Side-chain swaps in an antibody Fv modelled against a cupin domain-containing protein

The target was a cupin domain-containing protein from Pseudomonadota: MPIKLEITIPPHTALPWHQHPVPNTAYVVSGELTVEDRLSGKSLKVSAGQAFAESVNASHRGVTGDKEAVVIVTYSGVEEIPLSIPDKGEKAEFEHIK

The starting Fv, numbered sequentially along each chain, was: VH: QVQLVQSGAEVKKPGSSVKVSCKASGGTLRKSVVSWVRQAPGQGLEWMGWIVPILGMANYAQKFQGRVIITADESSNTAYMELNSLKSEDTAVYYCAKPSRNPDDPTIKLPGLALEIWGQGTMVTVSS VL: DIVLTQTPLSLPVSLGDQASISCRSSQSLLHSNGNNYLHWYLQKPGQSPKLLIYKASNRASGVPDRFSGSGSGTDFTLKISRVEAEDLGVYFCSQDAYSFTRTFGAGTKLELK

Every structure and effect on binding reported here came from computation rather than experiment.

(1) The first mutant carried heavy-chain R30->K, I108->V and L110->I. In the starting template, R30 formed a salt bridge with target E79, while I108 and L110 touched target L5 and hydrogen-bonded to that strand's backbone. With these swaps, the predicted interaction weakened greatly. No reliable pose emerged, leaving the cause unresolved.

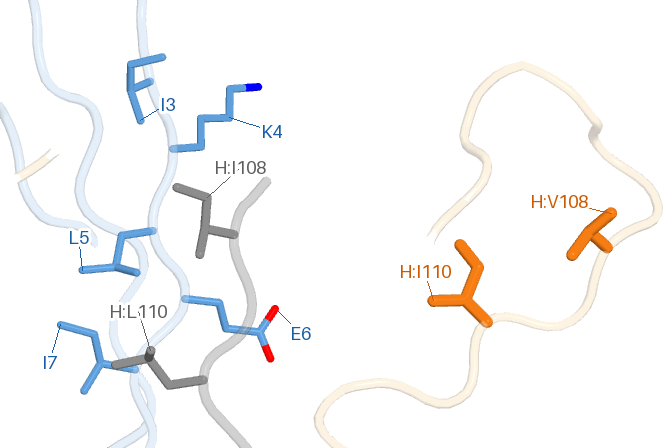
Heavy-chain I108->V and L110->I are overlaid on the template's pose beside target I3 to I7, with old side chains gray, new ones orange and target residues blue. The close-ups each come from a single predicted structure, whose polar contacts are dashed; the description keeps to bonds found in a majority of the models.

(2) Heavy-chain A58->S and L110->M accompanied light-chain F100->I. A58 had grazed target A92, L110 had touched target L5 and E6, and F100 had rested on target P10, T13 and F94. In the model, this mutant looked like a worse binder than the template. Its placement was too uncertain to show why.

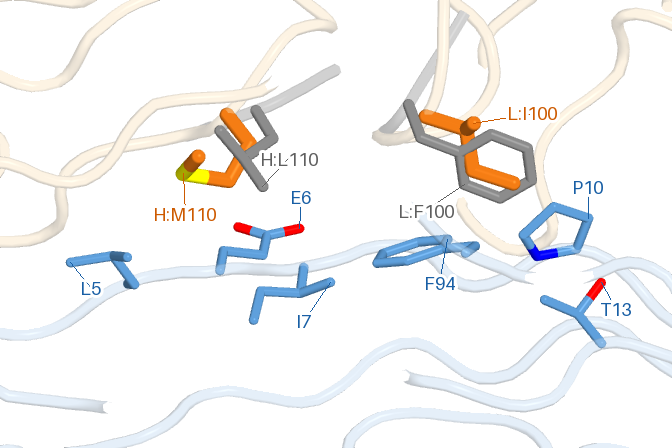
Heavy-chain L110->M and light-chain F100->I are shown with target L5, P10, T13 and F94.

(3) Heavy-chain K109->P joined light-chain S32->A and Y98->I. K109 had lain against target E6, S32 had hydrogen-bonded to target E68, and Y98 had covered target T8, P10 and E68. Binding was expected to fall sharply. No dependable pose was found, although proline may have distorted the neighbouring backbone pairing.

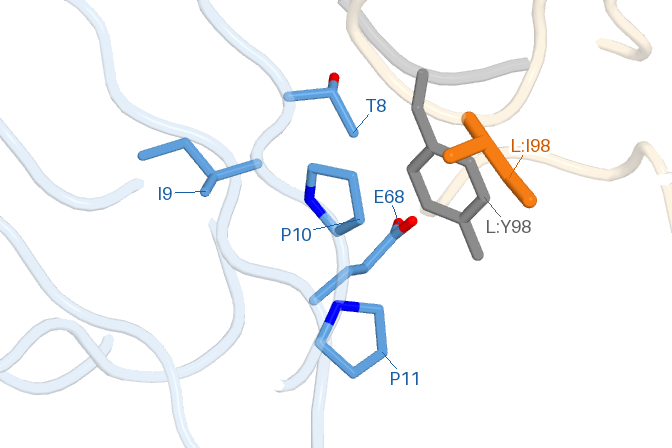
Light-chain Y98->I is shown with target T8, P10 and E68.

(4) Heavy-chain N102->R and K109->R replaced, respectively, a residue without steady target contact and the lysine against target E6. Bearing both, the Fv was predicted to bind with about unchanged strength, and the template was retained. R109 formed a salt bridge with target E6, while R102 found no lasting partner. The added charge pair thus brought no evident net benefit in this combination.

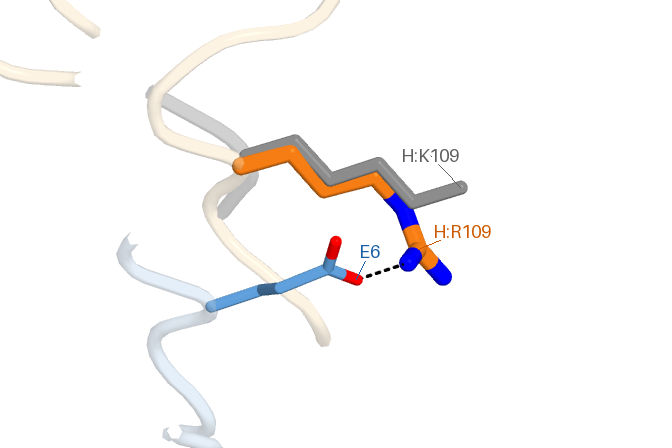
Heavy-chain K109->R is shown with target E6.

(5) Heavy-chain L55->F and T107->I altered a leucine lying on target L5, Y75 and L83 and a threonine beside target K4. The swaps had essentially no effect on computed binding and were not kept. Both positions preserved their contacts, and F55 also reached target I3, suggesting that this hydrophobic patch had room for a ring.

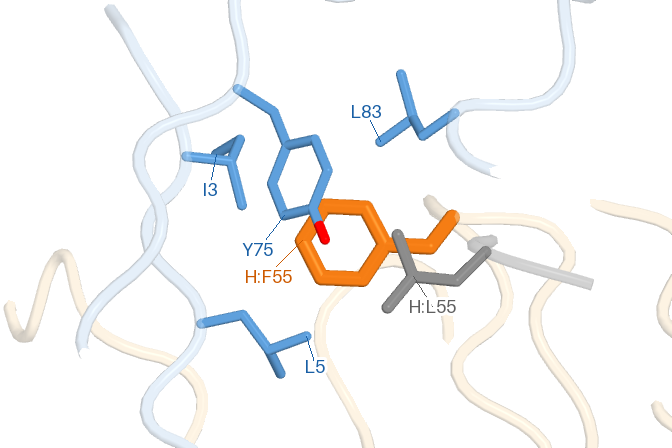
Heavy-chain L55->F is shown with target I3, L5, Y75 and L83.

(6) Heavy-chain L29->I, A58->T and P106->N came next. L29 had lacked steady target contact, while A58 and P106 had only brushed target A92 and K4, respectively. After these swaps, predicted affinity was higher, and the mutant became the template. N106 in CDR-H3 made a backbone hydrogen bond with target K4, and heavy-chain Q62 gained one to target E93, though light-chain F100 left target P10. Replacing proline, which lacks an amide hydrogen, plausibly extended the strand pairing, but that swap was not tested alone.

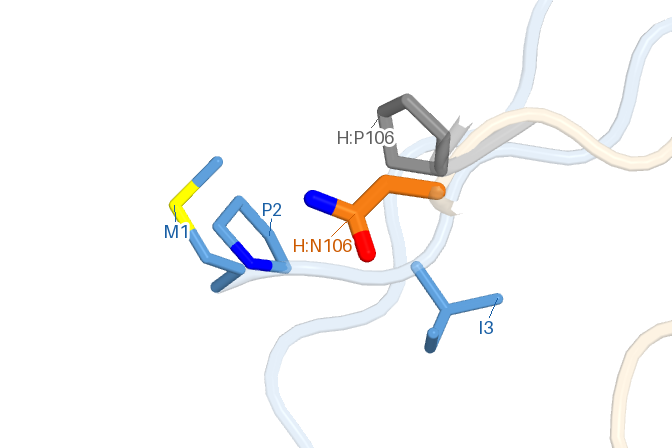
Heavy-chain P106->N is shown with target M1, P2 and I3.

(7) Heavy-chain R30->N, N59->L and K109->Q changed the salt-bridge partner of target E79, a residue hydrogen-bonded to the backbone of target E93, and the lysine on target E6. Once they were introduced, the modelled interaction weakened. N30 lost steady contact, L59 kept only packing, Q109 scarcely reached target E6, and the heavy-chain Q62 bond disappeared. Removing positive charges and hydrogen-bond donors near acidic residues probably contributed.

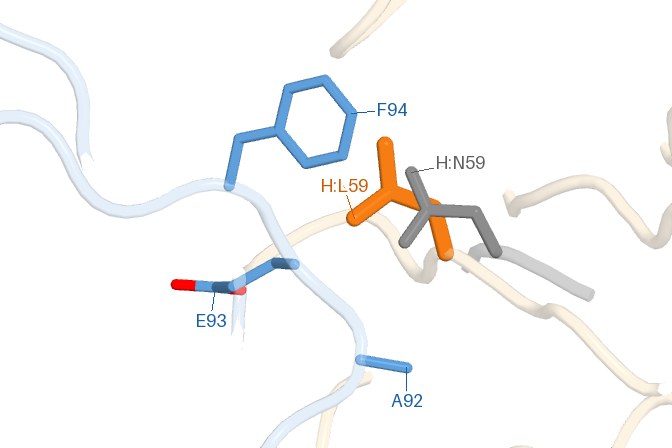
Heavy-chain N59->L is shown with target A92, E93 and F94.

(8) Heavy-chain I54->L, L55->N and K109->L affected contacts with target I3, the hydrophobic patch and target E6, respectively. Computationally, the mutant looked like a far worse binder than the template. L54 and L109 kept their partners, but N55 lost target L5 and Y75, retaining only L83, and the heavy-chain Q62 bond vanished. A polar amide probably suited the nonpolar patch poorly.

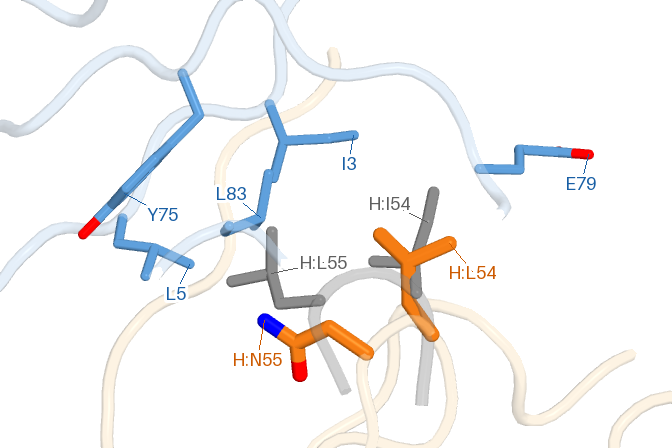
Heavy-chain L55->N and I54->L are shown with target I3, L5, Y75 and L83.

(9) Heavy-chain L55->I, T107->K and I108->L were combined. L55 and I108 had shared target L5, and T107 had touched target K4. The model expected binding to fall. L108 preserved its contacts and K107 added a salt bridge with target E6, but I55 no longer reached target L5. Branching nearer the backbone may have fitted the patch less well.

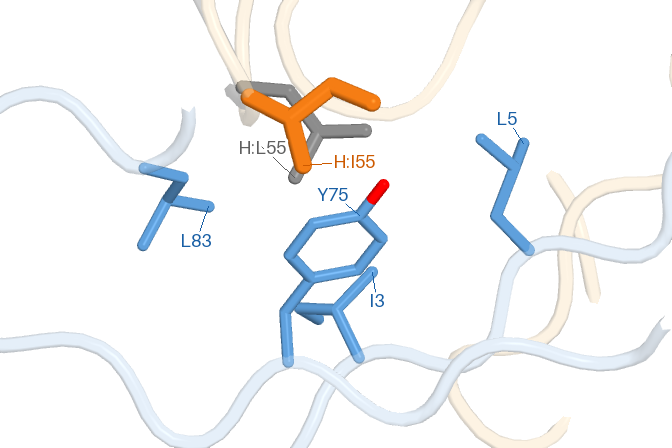
Heavy-chain L55->I is shown with target I3, L5, Y75 and L83.

(10) Heavy-chain K109->R was paired with light-chain A97->K in CDR-L3. K109 had rested on target E6, and A97 had skimmed target T8. Bearing these swaps, the Fv was predicted to bind more strongly and became the template. R109 and K97 formed salt bridges with target E6 and E68, respectively. Light-chain Y98 gained a hydrogen bond to target E68 as light-chain S32 lost one, and heavy-chain N59 and Q62 lost theirs to target E93. Since R109 had brought no gain in mutant 4, K97 was the likelier contributor, although the backgrounds differed.

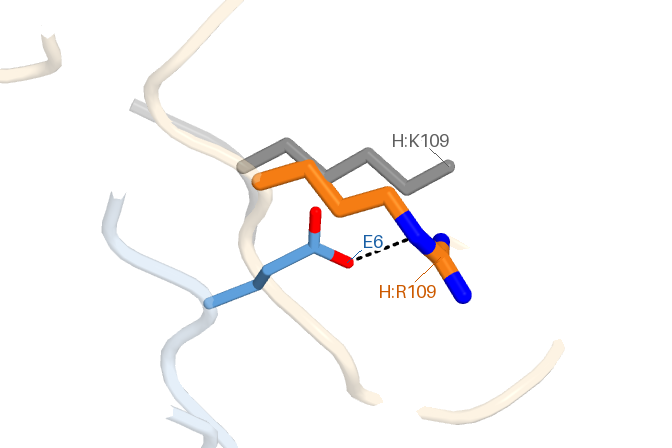
Heavy-chain K109->R is shown beside target E6.

(11) Heavy-chain T58->S and I108->S accompanied light-chain Y98->R. T58 had grazed target A92, I108 had engaged target K4 to E6, and Y98 had contacted target T8 to P10 and E68. Together, the swaps severely impaired predicted binding. S58 bonded to the backbone of target A92, R98 formed a salt bridge with target E68, and S108 kept its backbone pairing. However, heavy-chain positions 57, 108 and 110 all lost target L5, and R98 lost target I9. The new contacts apparently could not replace this nonpolar packing.

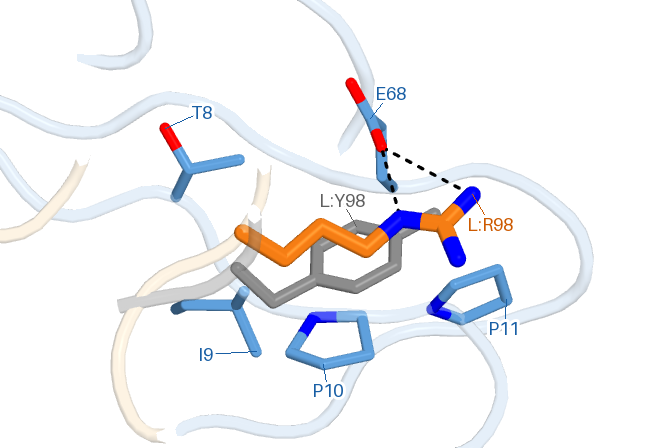
Light-chain Y98->R is shown with target T8, I9, P10 and E68.

(12) Heavy-chain L55->G and L110->N joined light-chain Y98->S. L55 had occupied the hydrophobic patch, L110 had touched target L5 and I7, and Y98 had spanned target T8 to P10 and E68. Afterwards, computed affinity was lower. G55 merely brushed target P82 and L83, N110 kept only its backbone bond, and S98 touched only target P10. Lost side-chain packing was the likely cause, although light-chain S32 regained hydrogen bonding to target E68.

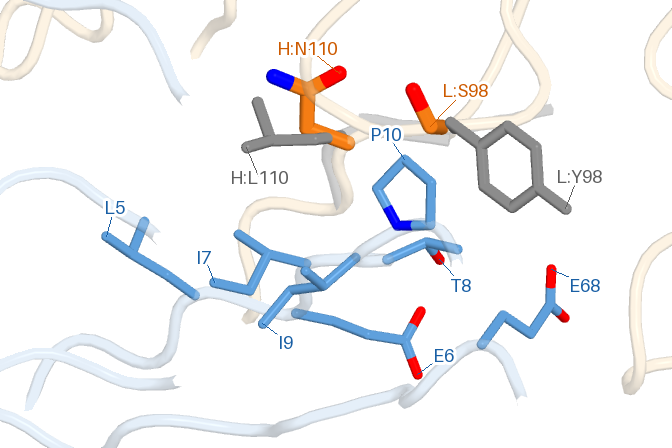
Light-chain Y98->S and heavy-chain L110->N are shown with target L5 to P10 and E68.

(13) Heavy-chain N59->Q came with light-chain S99->N. N59 had lightly touched target A92 to F94, while S99 had contacted target I7 and bonded to the backbone of target T8 through both main chain and side chain. With these swaps, the predicted interaction weakened. Q59 hydrogen-bonded to target A92 and N99 reached target F94, but the main-chain pairing with target T8 was lost, which may have outweighed those gains.

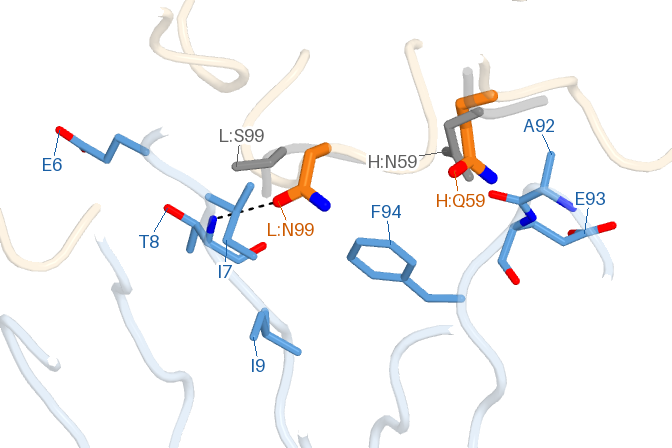
Light-chain S99->N and heavy-chain N59->Q are shown with target I7, T8 and A92 to F94.

(14) Heavy-chain I54->V and P111->A accompanied light-chain S32->Y in CDR-L1. I54 had touched target I3, P111 had grazed target T8, and S32 had hydrogen-bonded to target S30. In the model, this mutant looked like a better binder than the template and replaced it. V54 and A111 kept similar contacts, while Y32 spread over target V29, S30 and V70. This aromatic packing plausibly drove the gain, though it was not isolated. Meanwhile, heavy-chain N106 lost target I3 and K4, and heavy-chain L110 lost target I7.

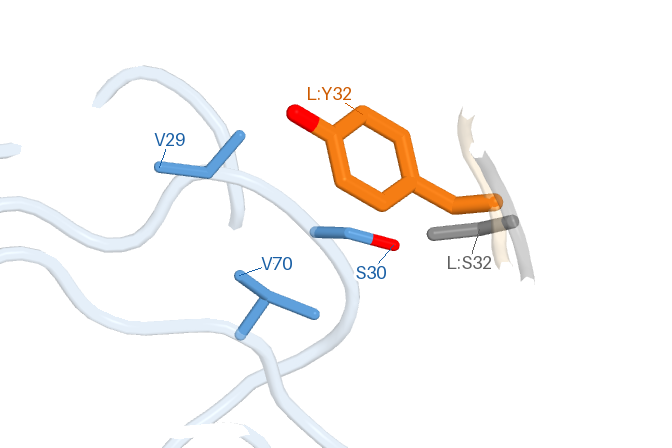
Light-chain S32->Y is shown with target V29, S30 and V70.

(15) Heavy-chain K31->G and L55->M joined light-chain S99->E. K31 had skimmed target I3, L55 had covered target I3, L5, Y75 and L83, and S99 had bonded to target T8. Binding was expected to fall steeply. G31 made no steady contact, and M55 kept the leucine's partners. E99 touched target I7 and F94 but lost the bonds to target T8, while light-chain F100 lost target I7. As in mutant 13, disrupted backbone pairing was a likely cause.

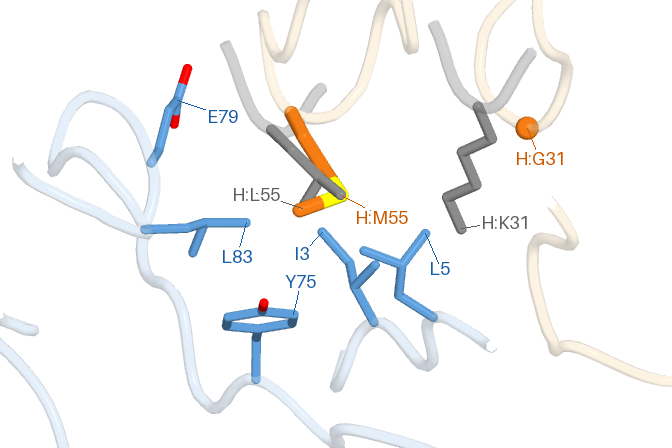
Heavy-chain L55->M and K31->G are shown with target I3, L5, Y75 and L83.

Mutant 14 was the best design overall, with a confidently modelled interface and far better predicted binding than the start. It carried heavy-chain L29->I, I54->V, A58->T, P106->N, K109->R and P111->A, with light-chain S32->Y and A97->K.

Its sequence was: VH: QVQLVQSGAEVKKPGSSVKVSCKASGGTIRKSVVSWVRQAPGQGLEWMGWIVPVLGMTNYAQKFQGRVIITADESSNTAYMELNSLKSEDTAVYYCAKPSRNPDDNTIRLAGLALEIWGQGTMVTVSS VL: DIVLTQTPLSLPVSLGDQASISCRSSQSLLHYNGNNYLHWYLQKPGQSPKLLIYKASNRASGVPDRFSGSGSGTDFTLKISRVEAEDLGVYFCSQDKYSFTRTFGAGTKLELK

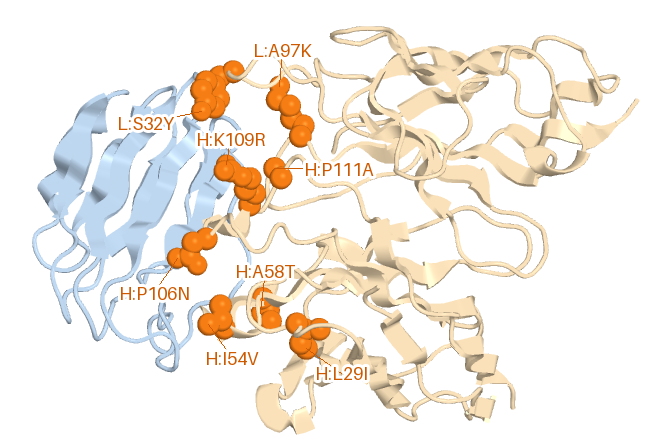
The final complex is shown with the target pale blue, the binder pale orange and the side chains that differ from the start as orange spheres.

The predictions favored a binder that paired its backbone with the target strand from K4 to T8, through heavy-chain I108 and L110 and a small hydroxyl-bearing residue, light-chain S99. Around target L5 they favored hydrophobic side chains at heavy-chain 55, 108 and 110, with leucine or phenylalanine at 55. The preferred combination also placed tyrosines at light-chain 32 and 98, phenylalanine at light-chain 100, and positive charges at heavy-chain 30, heavy-chain 109 and light-chain 97, facing target E79, E6 and E68, respectively. Because swaps always came in groups, these preferences remained inferences. On that basis, the predictions argued against small or polar residues around target L5, proline at heavy-chain 109, larger side chains at light-chain 99, and giving up nonpolar packing for an extra salt bridge.